# Minibinder mutations against a PPOX class oxidoreductase

The target is a TIGR03618 family F420-dependent PPOX class oxidoreductase from Actinomycetota.

Target sequence: MTDAEIAEFLAPPRNLQVATINRDGTPHLVTMYYAVIDDRIAFWTYRKSQKVLNLRRDPRITVLVEDGTAYGELRGVQMAGRAILSDDHEAVMDVGKRLFVRYFGDLDDAAMAGVEASGAKRVAITVEPDRVVSWDHRKLGGTY

Starting binder: SSRLDRELAKLRAAAPSVSRERLLDIAAWLMQDLPDLVGDGGDSDDVRDVERIIREIYELADQ

Here is the predicted structure of the unmutated complex.
Amino acid sequence: MTDAEIAEFLAPPRNLQVATINRDGTPHLVTMYYAVIDDRIAFWTYRKSQKVLNLRRDPRITVLVEDGTAYGELRGVQMAGRAILSDDHEAVMDVGKRLFVRYFGDLDDAAMAGVEASGAKRVAITVEPDRVVSWDHRKLGGTY
Amino acid sequence: SSRLDRELAKLRAAAPSVSRERLLDIAAWLMQDLPDLVGDGGDSDDVRDVERIIREIYELADQ
């Protein structure tokens, strides 16, 4: 994919696979929701989660977004790089609100109260990619 | 605790104006990341606080 195609692929809500490095060197893998902020993947997570413990020790992160089940329709973007963590309440709340709107729509008073209550326990994470790999098998069917 | 109590009070005040489905979406969202609160840095107080929020949402949804 081109940079523009990657941005278009990431624009709708999808599942983000997040890989971090455990203390023993084995991979830790979880599914997260994500936002795109200033052309970077961002998410929030519980500050005391295993993925955050891993990232505070070793900031290396790999993320994957993919789509499709039929071979000719498979698409994906993998980014390997470093995580930037922010404990700043306003930064955490900005990510949390963006995530809610992205996956659930309106940020009404109930949603806002839920985001605020959870946000007290969370950290914001931004992915700074060092390497991006992408594929789009719809292009492989060029003869149709 | 005081921030959590304030946000729960806001949630109770807003709940009559939102659908049951919406409240359940908020609860599901809070539960998704909860299992990763684990081991080395896991904090039983944080788990209890999040479970309390989820329980409050379920109670409100049954109104």
């Amino acid at each position: 994919m081109t940079d523009a195609e990657i941005a278009e692929f990431l624009a709708p809500p999808r599942n983000l696979q997040v890989a971090t490095i455990n203390r023993d060197g084995t991979p830790h893998l979880v599914t997260m929701y994500y936002a795109v902020i200033d052309d970077r993947i961002a998410f929030w997570t519980y500050r005391k989660s295993q993925k955050v413990l891993n990232l505070r020790r070793d900031p290396r992160i790999t993320v994957l977004v993919e789509d499709g089940t039929a071979y000719g329709e498979l698409r994906g973007v993998q980014m390997a790089g470093r995580a930037i963590l922010s404990d700043d309440h306003e930064a955490v709340m900005d990510v949390g609100k963006r995530l809610f709107v992205r996956y659930f729509g309106d940020l009404d008073d109930a949603a806002m109260a839920g985001v605020e209550a959870s946000g007290a326990k969370r950290v914001a994470i931004t992915v700074e990619p060092d390497r991006v790999v992408s594929w789009d098998h719809r292009k492989l069917g060029g003869t149709y | 605790s005081s921030r959590l109590d304030r946000e729960l009070a806001k949630l109770r005040a807003a709940a009559p104006s939102v659908s049951r489905e919406r409240l359940l979406d908020i609860a599901a969202w809070l539960m998704q990341d909860l299992p990763d609160l684990v081991g080395d840095g896991g904090d039983s107080d944080d788990v209890r606080d999040v479970e309390r929020i989820i329980r409050e949402i379920y109670e409100l949804a049954d109104q």

All structures and effects on binding here are a prediction model's best guesses, and none has been measured.

## Binder helices and loops across the target surface

The first candidate mutates the binder from L to F at position 30 and I to L at position 53. L30 hydrogen-bonds through its backbone to target Y46, and I53 rests on target A117. The changes do not alter predicted affinity, so the starting design remains the reference for comparison. F30 keeps the bond and reaches target G114, A117 and S118, while L53 only grazes A117, so gain and loss may cancel.

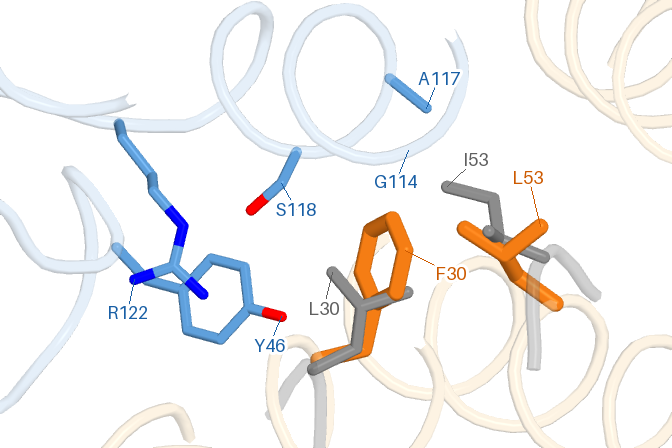
L to F at 30 and I to L at 53 near target Y46, A117 and S118, with old side chains gray, new ones orange and target residues blue. Only one of the repeated predictions is pictured each time, with dashes for its possible hydrogen bonds; the text follows the consensus of the predictions, so the two can differ.

Next come V to A at position 18, which touches target D108 and A110, and G to D at position 41, which brushes target L53. Predicted binding is steady. A18 only skims A110 and D41 has no lasting contact, suggesting that these loop positions contribute little.

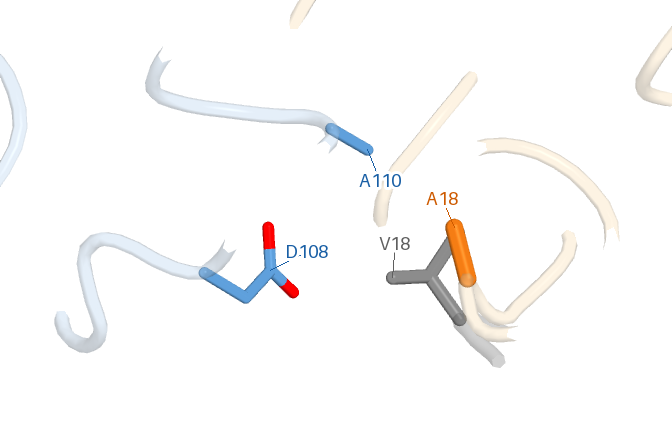
V to A at 18 beside target D108 and A110.

## Position 32 beside target Y33, and the flanking helices

One candidate combines R to K at position 3, A to S at position 14 and Q to H at position 32. R3 hydrogen-bonds to target H89, A14 meets target D109 and A110, and Q32 lies against target Y33. The combination weakens predicted binding. The binder cannot be placed reliably, leaving no contacts to explain why.

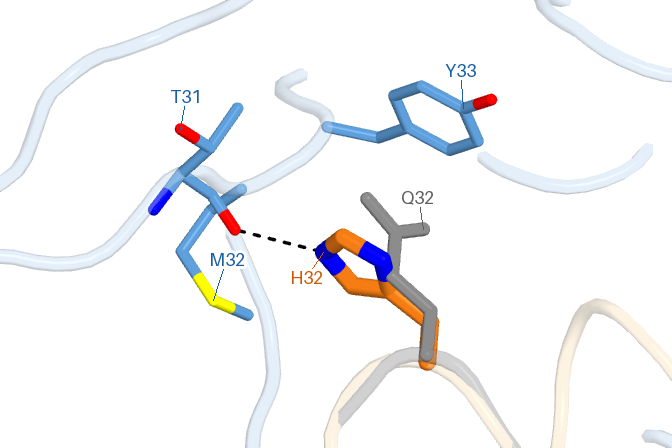
Q to H at 32 beside target M32 and Y33.

A to L at position 14, by target D109 and A110, comes with D to M at position 46, which forms salt bridges with target K48 and K121. Modelled affinity is about unchanged. L14 still touches D109, and M46 lies along both lysines and target Y46. Nonpolar contact may make up for the lost charge pairs.

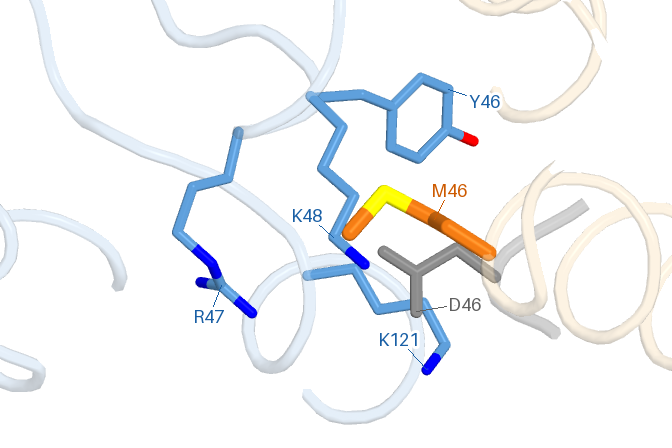
D to M at 46 among target Y46, K48 and K121.

I to A at position 26 is paired with Q to I at position 32. I26 sits against target F100, A110 and A111, and Q32 against target Y33. Predicted binding is lower, with no dependable placement. Lost hydrophobic bulk at 26 or lost polarity at 32 could be responsible.

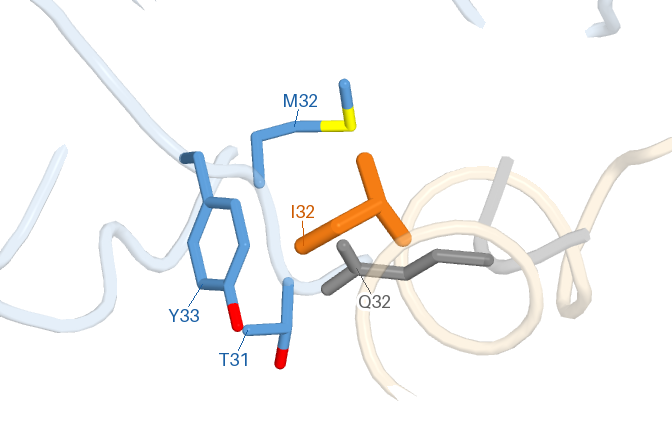
Q to I at 32 beside target M32 and Y33.

E to R at position 7 accompanies Q to E at position 32, the neighbour of target Y33. E7 touches target A117 and lies close to the like charge of target E116. The pair weakens modelled binding and leaves the binder's placement uncertain. Arginine might seem to suit E116, but its effect cannot be separated from that of E32.

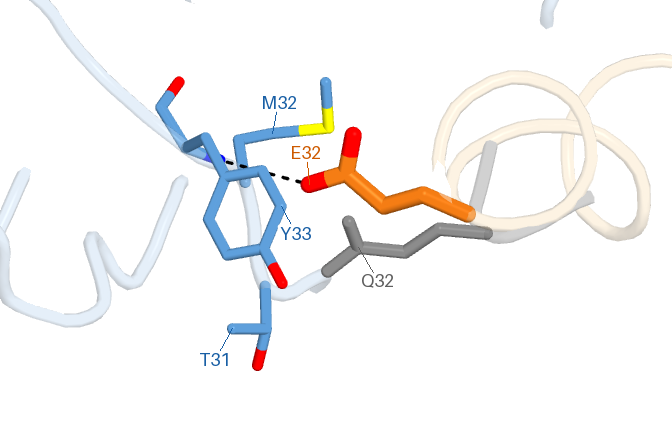
Q to E at 32 beside target M32 and Y33.

## Helix 2 and the target's aromatic patch

The next mutations are L to A at position 4, which brushes target A117, and R to S at position 22. R22 touches target F100, hydrogen-bonds to the backbone of target F104 and D106, and pairs with target D108. Predicted affinity decreases, and no reliable complex emerges. Serine lacks the reach and charge for that network, making it the likelier cause.

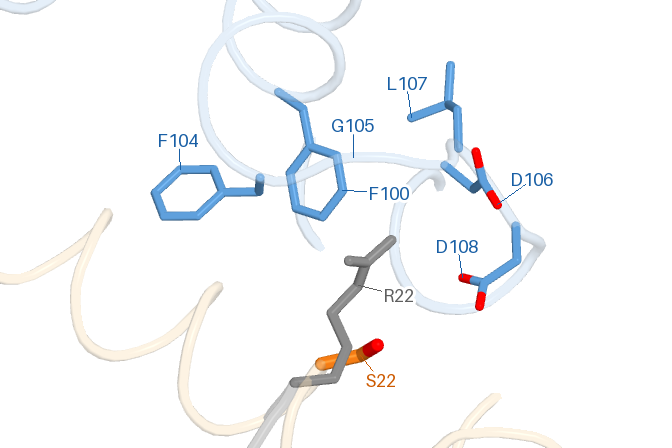
R to S at 22 near target F100, D106 and D108.

A to P at position 14, by target D109 and A110, joins W to L at position 29. W29 nestles among target Y33, W44, F100, F104 and V115. Computed binding holds steady. P14 loses contact, but L29 keeps W44, F104 and V115, adds target S118 and bonds through its backbone to target R122. A smaller hydrophobic residue apparently suffices here.

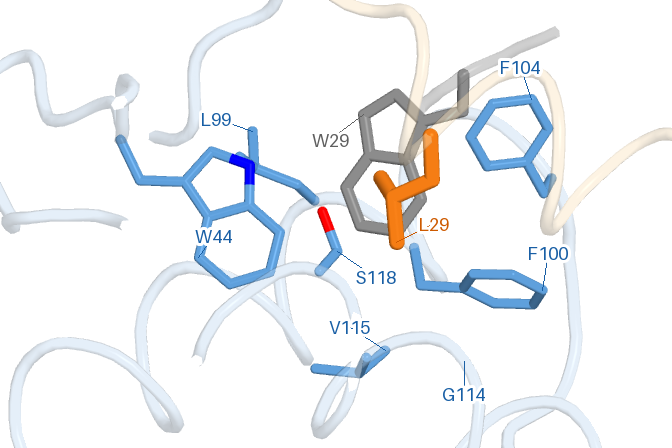
W to L at 29 among target W44, F104 and V115.

## Helix 1 and the long loop

E to A at position 7, against target E116 and A117, comes with V to D at position 38, against target Q50. The pair improves predicted binding and becomes the reference. A7 keeps both contacts, while D38 has no stable partner. Relief of repulsion from E116 is plausible, although arginine also removed that charge, so small size may matter too.

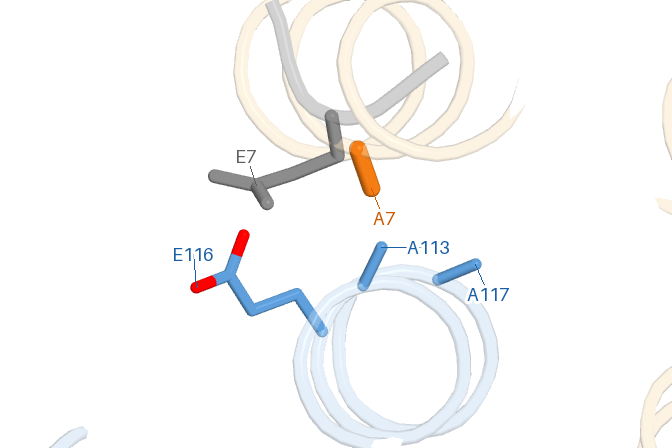
E to A at 7 beside target E116 and A117.

The following candidate has L to Y at position 11, A to V at position 14 and D to F at position 36. L11 touches target A113, and A14 target A110. D36 hydrogen-bonds to target H28 and the backbone of target Q50 and K51, and forms a salt bridge with K51. Predicted affinity falls sharply, with no trustworthy placement. A nonpolar ring cannot replace the aspartate's side-chain bonds, though the other mutations may contribute.

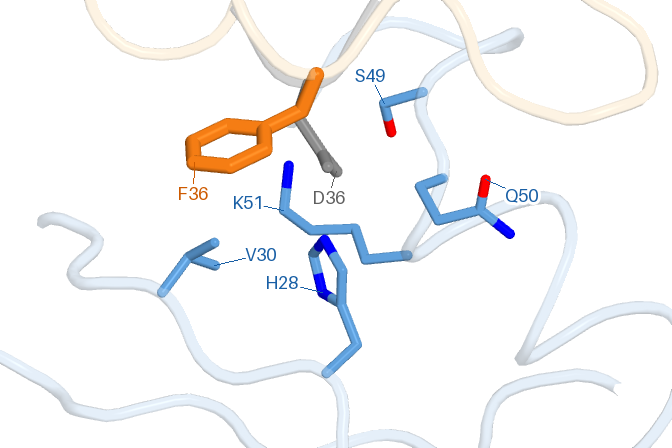
D to F at 36 near target H28, Q50 and K51.

Q to E at position 32, against target Y33, returns with D to E at position 49, which pairs with target K121. Modelled binding is higher, and this becomes the reference. E32 hydrogen-bonds to the Y33 backbone and E49 keeps its salt bridge, although binder D33 loses one to target R122. The new bond may help, and the earlier decline with E32 may have come from R7.

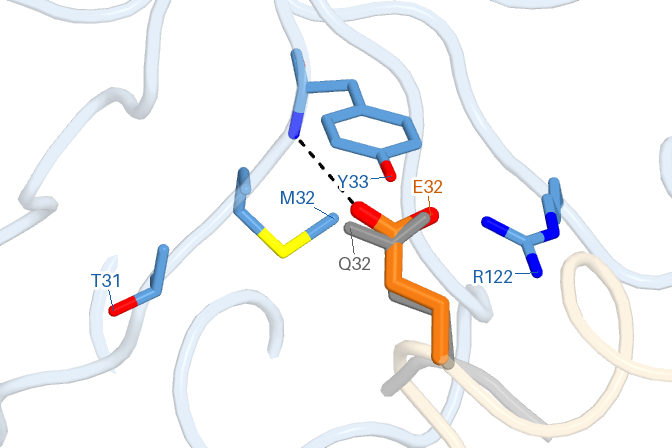
Q to E at 32 near target Y33 and R122.

I to M at position 26, L to E at position 34 and D to E at position 40 are tried together. I26 now touches target G114, L34 grazes target Y46, and D40 bonds to target Q50 and touches target L53. The set greatly weakens predicted binding. With the complex too uncertain to read, the cause remains open.

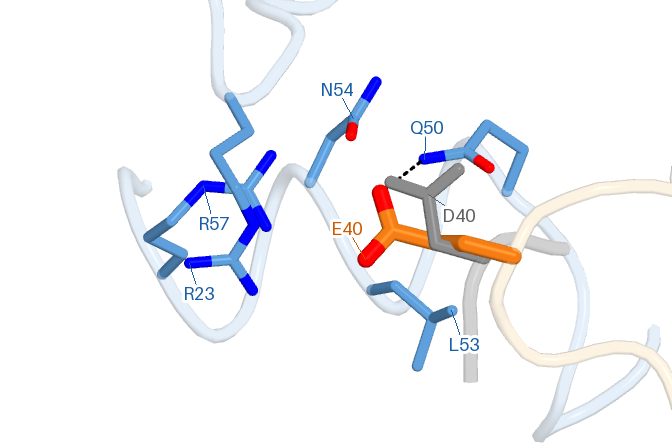
D to E at 40 near target Q50 and L53.

S to I at position 1, which skims target A120 and K121, accompanies D to M at position 33. D33 touches target M32, hydrogen-bonds to target T45 and pairs with target K51. Computed affinity drops steeply. I1 makes no lasting contact, and M33 lies against target Y46 and R122 without either polar link. Binder L30, E32 and D36 also lose hydrogen bonds, suggesting that D33 organizes this stretch.

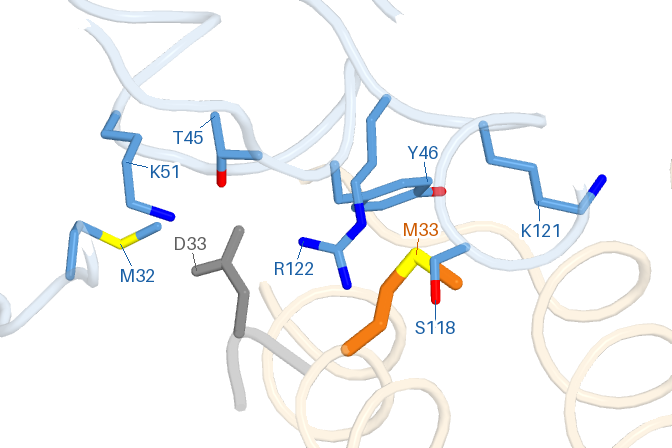
D to M at 33 among target T45, Y46, K51 and R122.

L to Y at position 30 comes with G to A at position 42, which has no regular target contact. L30 bonds through its backbone to target Y46 and touches target A117 and S118. Predicted binding is much lower, and the placement is unreliable. Phenylalanine was tolerated at 30, so the added hydroxyl or a less flexible loop is a likelier cause than the ring.

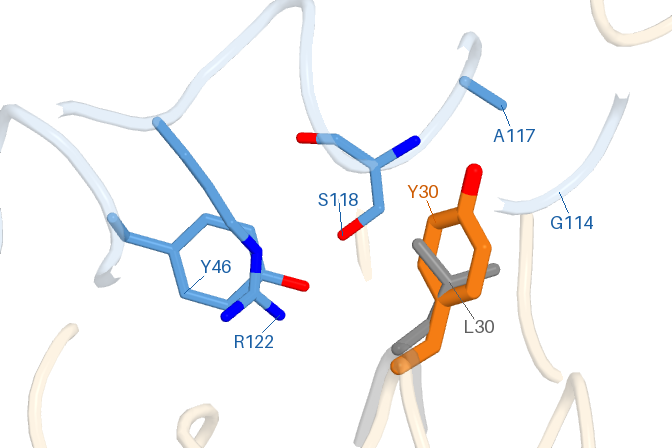
L to Y at 30 near target Y46, A117 and S118.

## Helices 1 and 2 along target residues 96 to 118

K to R at position 10, W to L at position 29 and M to R at position 31 form one candidate. K10 pairs with target E116, W29 fills the patch around target W44, F100, F104 and V115, and M31 has no steady contact. The combination greatly improves predicted binding and becomes the reference. R10 only brushes target A113 and E116, and R31 finds no partner. L29 keeps W44, F104 and V115, while binder D25 and I26 gain contact with F100. Helix 2 may seat better, but L29 earlier appeared in a candidate with no gain, so it cannot take sole credit.

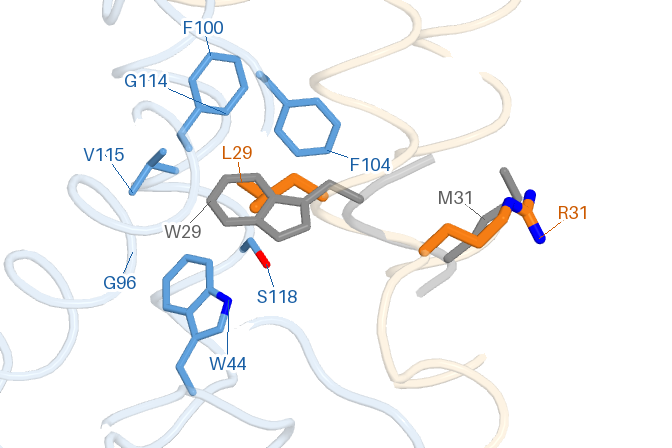
W to L at 29 and M to R at 31, with target W44, F100, F104 and V115.

A to Q at position 7, against target E116 and A117, is paired with A to G at position 14, against target D109 and A110. Modelled affinity decreases. Q7 adds target A113, but G14 loses contact, and binder R3 and L4 leave target H89 and A117. Helix 1 may shift, or be less stable with glycine.

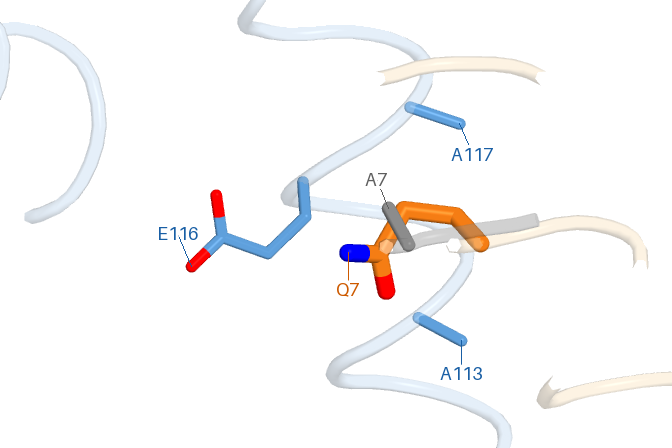
A to Q at 7 beside target A113, E116 and A117.

A to F at position 7, again by target E116 and A117, joins R to Y at position 22, which touches target F100, bonds to target D106 and pairs with target D108. Predicted binding is far lower. F7 meets target A113, G114 and A117, while binder L11 and A14 leave target A110. Y22 hydrogen-bonds to D106 and D108 but makes no salt bridge. Both crowding and lost charge are plausible causes.

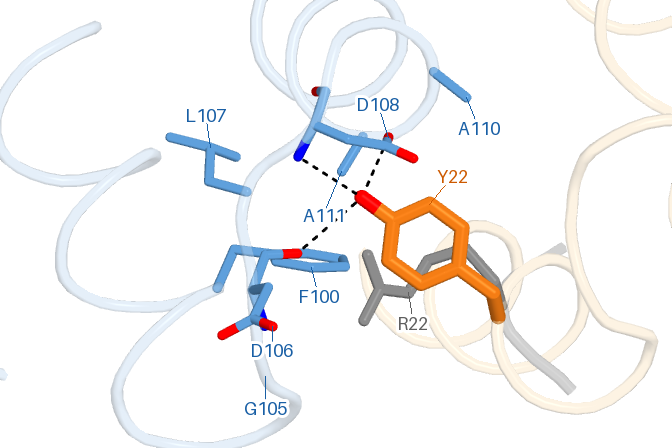
R to Y at 22 near target F100, D106 and D108.

## The loop aspartates around target K51

Another candidate has D to L at position 25, D to A at position 36 and V to Q at position 50. D25 touches target F100 and F104, D36 bonds to target H28, Q50 and K51, and V50 meets target Y46 and K121. The set strongly weakens computed binding, leaving no credible placement. As with phenylalanine at 36, the missing carboxylate is a suspect, though it is not tested alone.

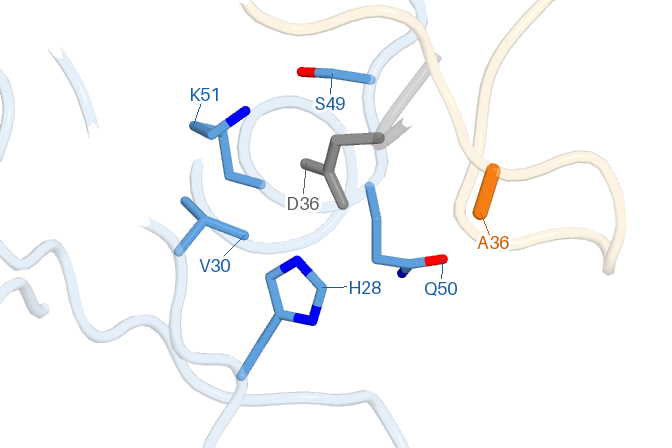
D to A at 36, overlaid on the reference's pose, near target H28, Q50 and K51.

R to Y at position 3, against target H89, accompanies D to N at position 33, which bonds to target T45 and the target Y46 backbone and pairs with target K51. Predicted affinity falls sharply. Y3 keeps H89 and adds target E116 and A120. N33 hydrogen-bonds to K51 but loses the salt bridge and the other bonds. Together with the methionine result, this suggests that the charge matters.

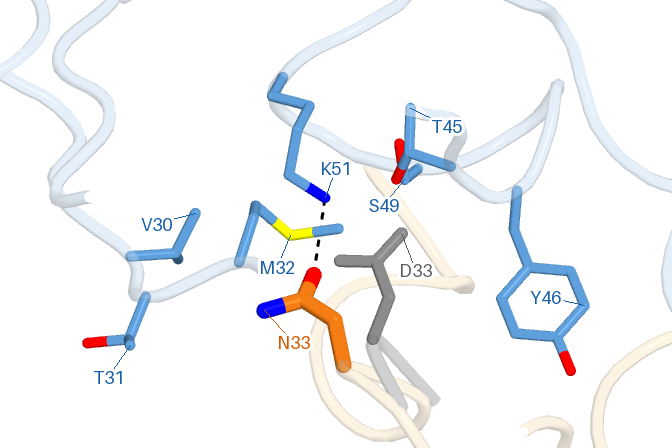
D to N at 33 among target T45, Y46 and K51.

## What the target favors

The best design is the last reference, predicted to bind far better than the start. It carries A7, R10, L29, R31, E32, D38 and E49.

Final binder: SSRLDRALARLRAAAPSVSRERLLDIAALLREDLPDLDGDGGDSDDVREVERIIREIYELADQ

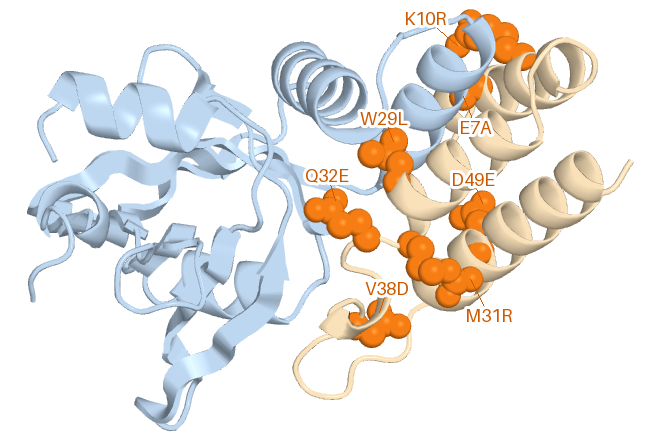
The final complex, with the target pale blue, the binder pale orange and mutated side chains as orange spheres.

Mutations always come in groups, so these preferences are inferences. The predictions favor aspartates at binder positions 33 and 36, sharing target K51 and bonding to target T45 and H28. They favor R22 opposite target D108, and hydrophobic I26, L29 and L30 along target W44, F100, F104, V115 and S118, with no need for tryptophan at 29. Small A7 suits the surface at target E116 and A117. Glutamates at 32 and 49 complement target R122 and K121, while positions 18 and 46 appear more tolerant.

The predictions argue against neutralizing binder D33, D36 or R22, and against long or bulky side chains at position 7. Extra contacts do not appear to compensate for losing those charge pairs.